Designing a minibinder against a Marinagarivorans DUF4426 protein

This site on the DUF4426 domain-containing protein from Marinagarivorans mixes aromatic and aliphatic side chains with polar and acidic ones, across strands, helices and loops. A binder must cover the greasy surface while leaving polar groups with either water or a hydrogen-bond partner. All structures and binding effects described here are computed, not measured.

The target sequence: MRHIPLGVTFSLILVLNALSLKTYAGELNQDSTAVFGDYTVHYSAFNSTFLLPDIAAAYDLVRAKDQTLLNITVQDKNGKSIDAKLDGYAQNLMQQKKVIAFKTIKEPHAVYSIGALRITNEEVFNFVITITPENTTPFTLKFTRKLYVE

The starting minibinder, a helical chain of 65 residues: ETFYEYLKRKFEKYYPKLLKYFEKRGKKEEVKLLKKIKRSKNPYFYIQFMINFNKYIENPKLLDD

Predicted structure:
Amino acid sequence: MRHIPLGVTFSLILVLNALSLKTYAGELNQDSTAVFGDYTVHYSAFNSTFLLPDIAAAYDLVRAKDQTLLNITVQDKNGKSIDAKLDGYAQNLMQQKKVIAFKTIKEPHAVYSIGALRITNEEVFNFVITITPENTTPFTLKFTRKLYVE
Amino acid sequence: ETFYEYLKRKFEKYYPKLLKYFEKRGKKEEVKLLKKIKRSKNPYFYIQFMINFNKYIENPKLLDD
């Protein structure tokens, strides 16, 4: 019986332990926040099927297993969500740029900006979102996400 | 009804059951998030409610013991 080399066995054990830790981490969608001067930006990418159907219908948002939604909420120094111009794209690892058109839902108590992006399962995107509040110099939010078909 | 009002109403409707369900199961991170949303006046956190708990809203029988 040939022995398995100690280095190979040790490496396999470490890989399995690391994968197990990553598998249990992040079951909740993590809150993502960036600060630009007096502005706070909250952002989330989520599968469009997480929208309740009646909400999607009311705002003409497509629910599809291969569509990701990006919510961006901009808050002023007082914590109030505000309208801002959003110009964004996502670039995949194949250097393909996909422009993100944002739909803004303006309400008396809140402003929501939702962009849509069609994806391939496990596709990695670099997002570049230029945010321009009224009468303000624009600032740029950048982040990376691996996205999944659901 | 506005998008904000809809999400707030769903949160308030399901919060007591969700809190009890996850507390009974020792799900500390879910409980922490639910309590953070309850204390918040930030519309963003109602979106976090929807994103993380939508399956229980769509199928409330999952909350029955």

Each variant is made from, and compared with, the best design so far, called the parent. Replacements are always in the binder.

1. Threonine in place of Asn52 is predicted to hurt binding badly. In the parent, this helix 3 asparagine rests against target Leu28 and Asn29 and hydrogen-bonds to the latter's backbone. The variant cannot be placed reliably, perhaps because the shorter, branched threonine cannot reach that backbone.

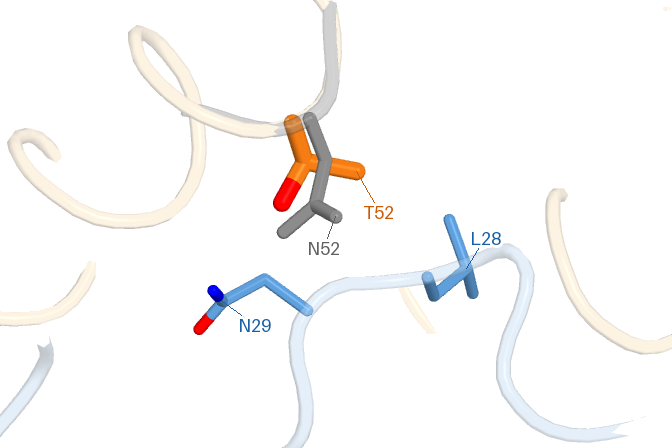
Threonine (orange) in place of Asn52 (gray), overlaid on the parent's pose, with target Leu28 and Asn29 (blue). The close-ups each come from a single predicted structure, whose polar contacts are dashed; the text follows the consensus of the predictions, so the two can differ.

2. Aspartate in place of Pro16, phenylalanine in place of Tyr44, aspartate in place of Phe45 and tyrosine in place of Met50 add up to a predicted impairment. Position 44 loses its hydrogen bond to target Ser44, and position 45 brings negative charge near target Asp31. These costs may outweigh the new tyrosine's hydrogen bonds to the backbone of target Phe50 and Leu52, though no single replacement can be blamed. Position 16 has no lasting contact.

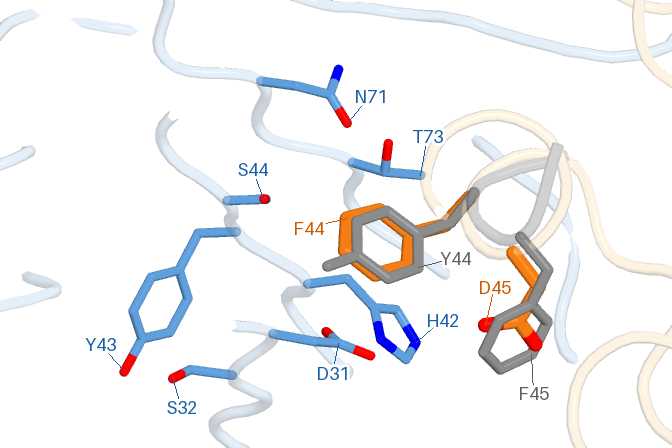
Phenylalanine in place of Tyr44 and aspartate in place of Phe45, with target Asp31, His42 and Ser44.

3. Isoleucine in place of Phe3 renders the binder less potent, as modelled. The parent's ring, on helix 1, lies against target Ile55, Tyr59 and Tyr112. The variant docks differently, with isoleucine meeting target Gln75 and Ala110. A side chain that branches next to the backbone may fit the original patch poorly.

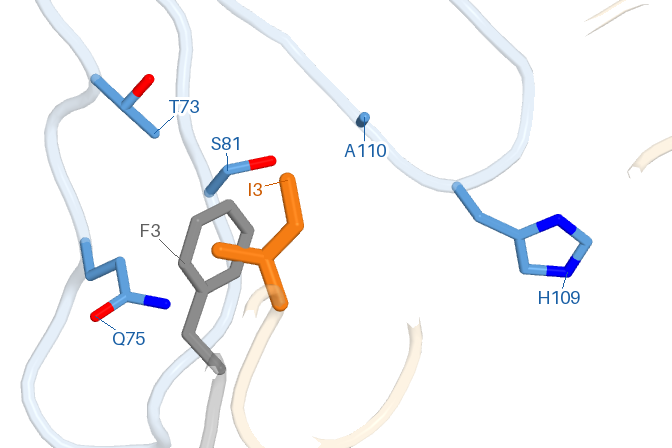
Isoleucine in place of Phe3, with the parent overlaid on the new pose, near target Gln75 and Ala110.

4. For tyrosine in place of Thr2, the computed verdict is unfavorable. This loop threonine sits against target Glu107, whereas tyrosine only grazes target Asn78 in an altered pose. The ring may be too bulky for the original arrangement.

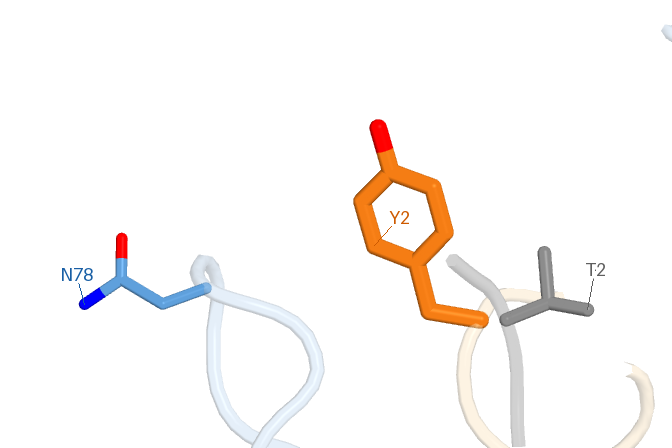
Tyrosine in place of Thr2, with the parent overlaid on the new pose, near target Asn78.

5. With phenylalanine in place of Glu29, the binder is expected to prove inferior. The helix 2 glutamate just brushes target Leu28, while phenylalanine settles on target Leu52 and Pro53 as the binder shifts. An exposed hydrophobic group may encourage a competing, poorer arrangement.

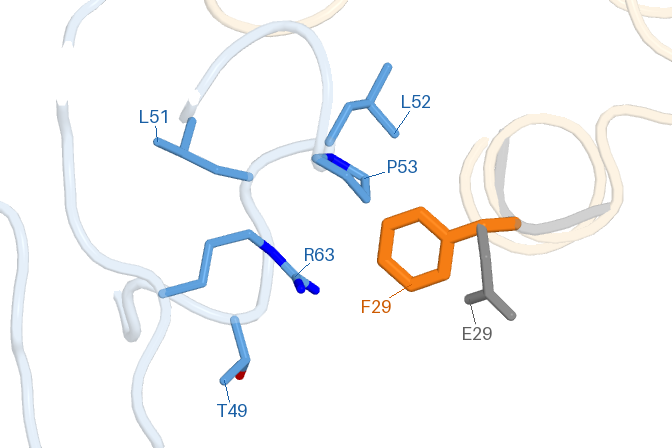
Phenylalanine in place of Glu29, with the parent overlaid on the new pose, near target Leu52 and Pro53.

6. Lysine in place of Glu58 is expected to make binding much weaker. The helix 3 glutamate leans on target Leu52, and the variant has no dependable docking position. Charge reversal may matter, but that contact alone does not explain so large a loss.

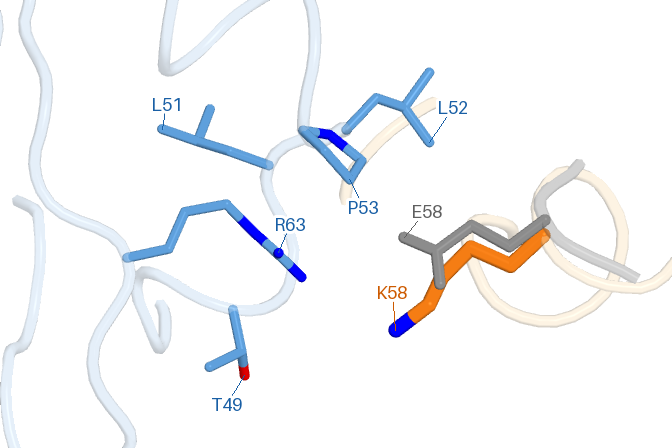
Lysine in place of Glu58, overlaid on the parent's pose, with target Leu52, Pro53 and Arg63.

7. Lysine in place of Tyr6 hurts predicted binding. From helix 1, tyrosine covers target Leu52, Asp54 and Ile55 and hydrogen-bonds to the aspartate. Lysine could in principle pair with that acid, yet the binder moves and the lysine finds no lasting partner. Positive charge appears to be no substitute for a ring bearing a hydroxyl.

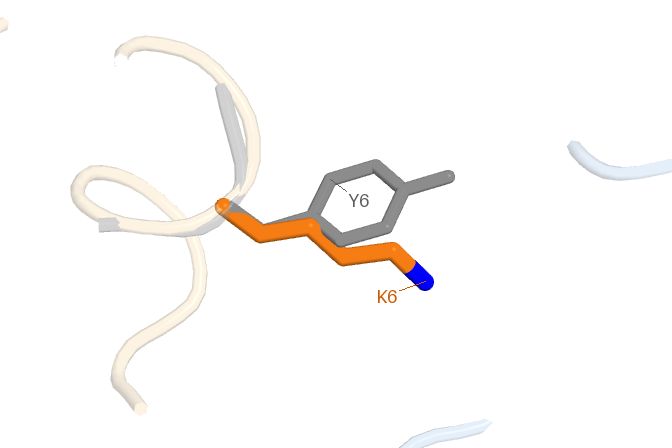
Lysine in place of Tyr6, with the parent overlaid on the new pose and no target residue near enough to draw.

8. Glutamine in place of Leu33 is a large predicted impairment. This helix 2 leucine meets target Leu28, and without it no trustworthy pose emerges. A polar amide probably serves poorly in a contact between two hydrocarbon side chains.

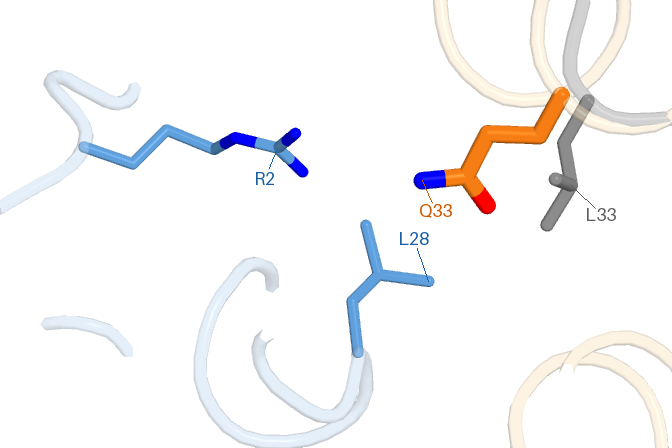
Glutamine in place of Leu33, with target Arg2 and Leu28.

9. Leucine in place of Phe3 renders the binder more potent, as modelled. It keeps the packing against target Ile55, Tyr59 and Tyr112, and its backbone still hydrogen-bonds to target Tyr59 and Glu107. Unchanged partners do not explain the gain, but the contrast with isoleucine suggests that shape matters: leucine branches farther from the backbone and suits a helix well. This variant becomes the parent.

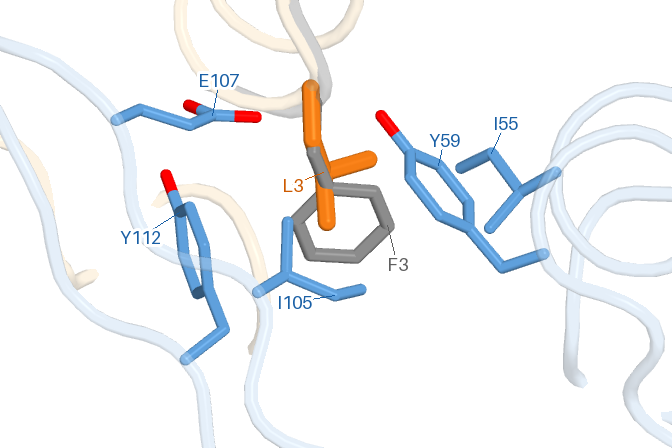
Leucine in place of Phe3, with target Ile55, Tyr59 and Tyr112.

10. For aspartate in place of Asn54, the computed verdict is strongly unfavorable. Either residue touches target Phe50 from helix 3, but elsewhere binder Leu3 and Tyr6 lose their hydrogen bonds to target Tyr59 and Asp54, respectively. Binder Glu58 also comes near the like charge of target Glu150. Since the shape hardly changes, the added charge is the likely cause.

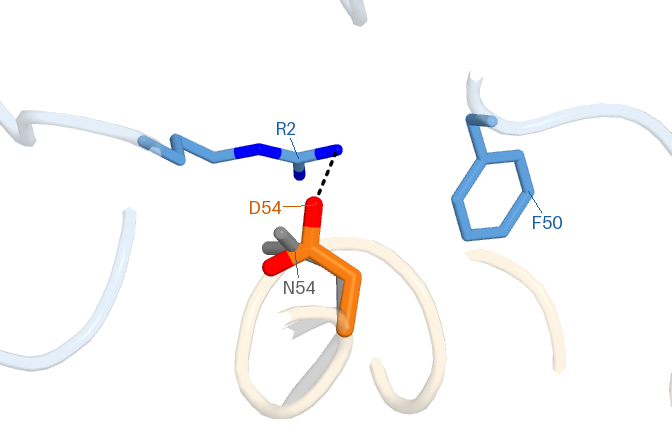
Aspartate in place of Asn54, with the parent overlaid on the new pose, near target Arg2 and Phe50.

11. With valine in place of Gln48, the binder is expected to prove about equivalent. The helix 3 glutamine touches target Asp31 and hydrogen-bonds to target Ser44, while valine meets target Phe46 and Phe50 in a different pose. Hydrophobic contact may offset the lost polar one. The parent keeps glutamine.

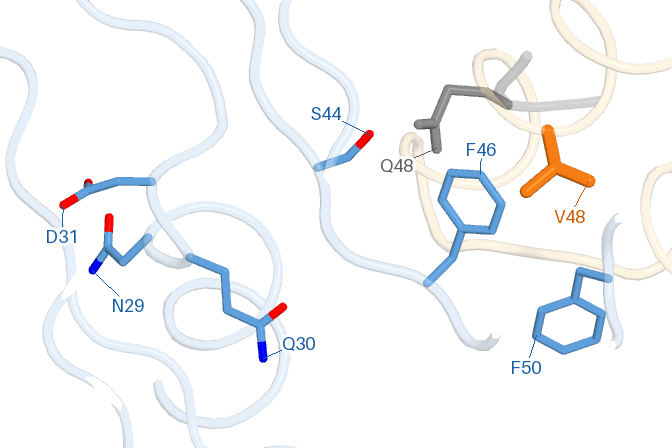
Valine in place of Gln48, with target Asp31, Ser44, Phe46 and Phe50.

12. Threonine in place of Asn52, now in the parent carrying Leu3, is expected to make binding far weaker. Again no reliable pose is found. The repeat supports the inference that asparagine's fit against target Leu28 and its hydrogen bond to the backbone of target Asn29 help position these parents.

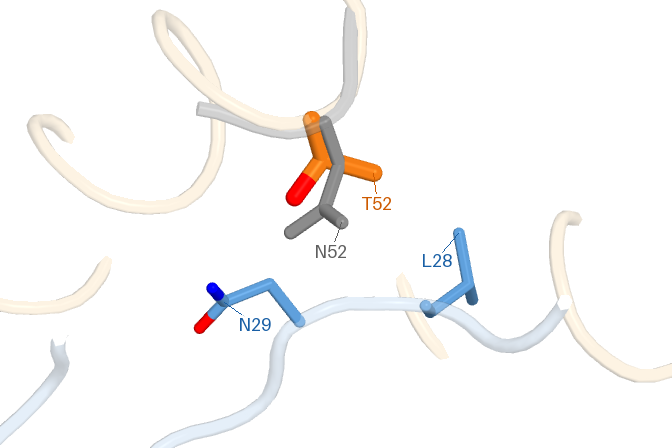
Threonine in place of Asn52, overlaid on the parent's pose, with target Leu28 and Asn29.

13. Phenylalanine in place of Ile47 helps predicted binding. Isoleucine reaches target Asn71 and Tyr112 from helix 3, and the ring keeps both while adding target Phe46 and Ile114. It probably fills a largely hydrophobic space more completely. Binder Tyr4 gains a backbone hydrogen bond to target Tyr112, and binder Tyr44 bonds to the backbone of target Tyr43, although helix 1 gives up some packing. This variant becomes the parent.

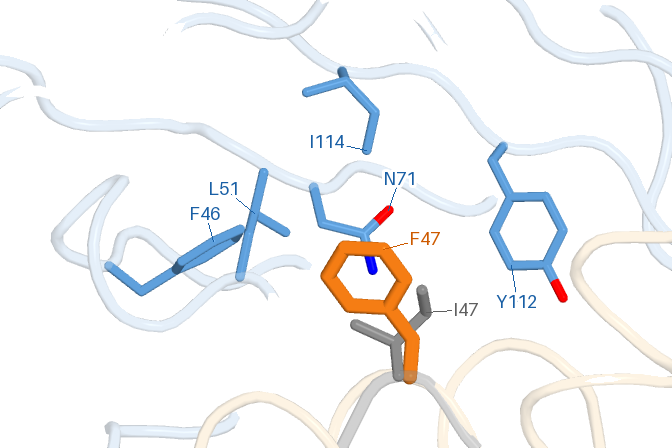
Phenylalanine in place of Ile47, with target Phe46, Asn71, Tyr112 and Ile114.

14. Serine in place of Asn54 is a predicted wash. Where asparagine lies against target Phe50, serine hydrogen-bonds to that residue's backbone and touches target Leu52. Binder Ile51 meanwhile loses contact with target Phe50, so the changes may cancel. A small neutral side chain seems tolerated where aspartate is not. The parent stays.

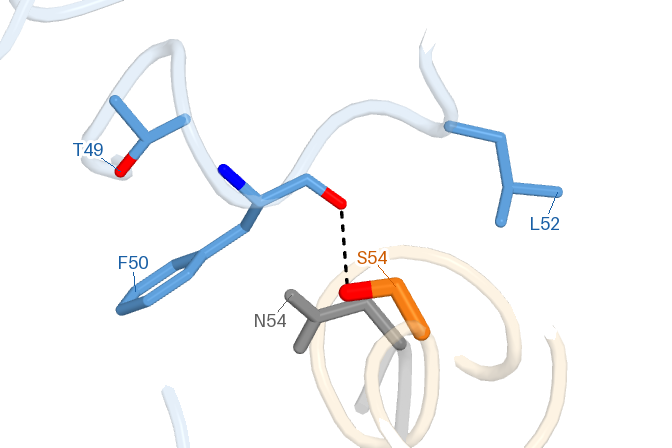
Serine in place of Asn54, with target Thr49, Phe50 and Leu52.

15. Histidine in place of Tyr4, phenylalanine in place of Ile51, tyrosine in place of Asn54 and valine in place of Ile57 render the binder far less potent, as modelled. In the parent, position 4 touches target His109, positions 51 and 54 share target Phe50, and position 57 meets target Leu52. The variant has no credible placement. Two new rings may crowd target Phe50, but the effects cannot be separated.

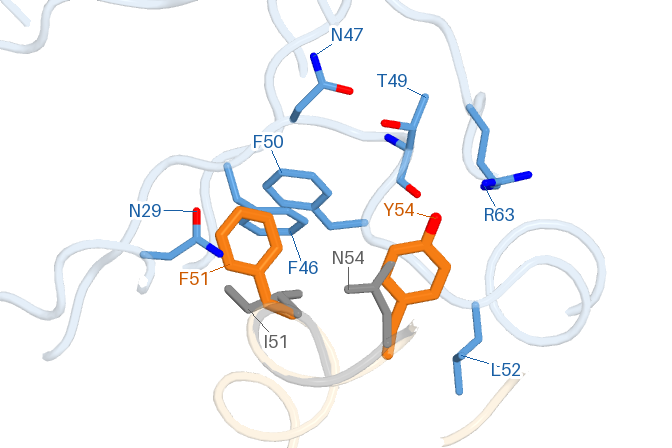
Phenylalanine in place of Ile51 and tyrosine in place of Asn54, overlaid on the parent's pose, with target Phe46 and Phe50.

16. For threonine in place of Leu7, arginine in place of Lys17, serine in place of Met50 and valine in place of Ile51, the computed verdict is favorable. On helix 1, position 7 only skims the target and position 17 has no lasting contact. On helix 3, serine keeps target Leu52 but releases target Leu51 and Ile55, while valine keeps target Phe46 and Phe50 but releases target Asn29. Binder Gln48 gains hydrogen bonds to target Asp31 and Asn71, and binder Asn42 bonds to target Gln75. Smaller side chains may let helix 3 seat better, though no replacement can be credited alone. All four are kept.

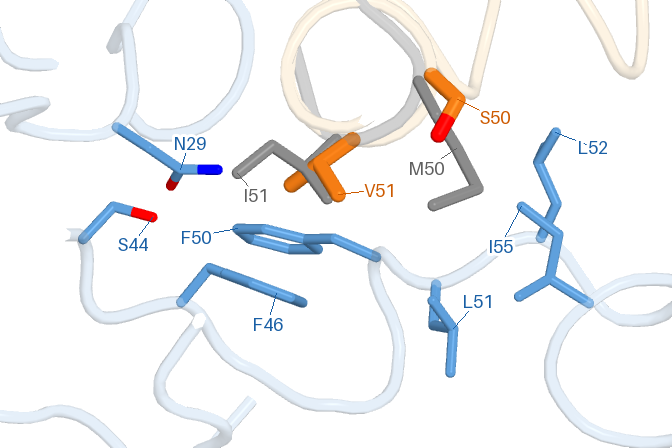
Valine in place of Ile51 and serine in place of Met50, with target Phe46, Phe50 and Leu52.

This last variant is the best overall and is predicted to bind far better than the start. Its replacements are Leu3, Thr7, Arg17, Phe47, Ser50 and Val51.

The final sequence: ETLYEYTKRKFEKYYPRLLKYFEKRGKKEEVKLLKKIKRSKNPYFYFQFSVNFNKYIENPKLLDD

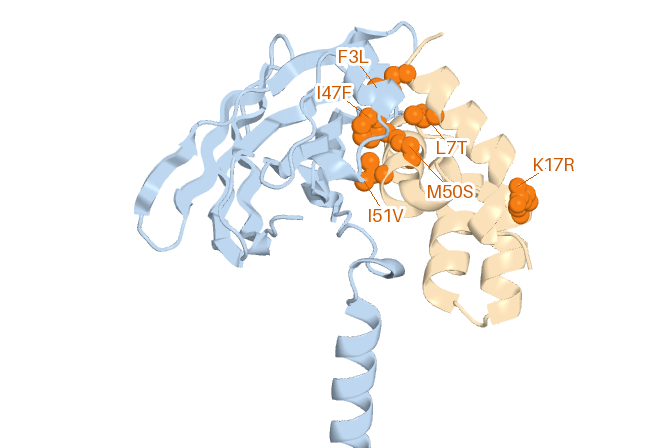
The final complex, with the target pale blue, the binder pale orange and side chains that differ from the start as orange spheres.

The predictions favor hydrophobic side chains of particular shapes: leucine at binder position 3 against target Ile55, Tyr59 and Tyr112, phenylalanine at 47 against target Phe46 and Tyr112, and leucine at 33 against target Leu28. Smaller residues at binder positions 50 and 51 also suit the site, though that evidence comes from combined replacements.

Around this packing, they favor neutral hydrogen-bonding groups. Binder Tyr6 pairs with target Asp54, binder Tyr44 and Gln48 engage target Asp31 and Ser44, and asparagine or serine at binder position 54 sits beside target Phe50. Valine is tolerated at 48, in a different pose. Binder Thr2, Asn52 and Glu58 are best retained, although Asn52 is not among the final design's main contacts. In the binder, the predictions argue against branching next to the backbone at position 3, aromatic rings at 2 or 29, lysine at 6 or 58, a polar amide at 33 and negative charge at 54.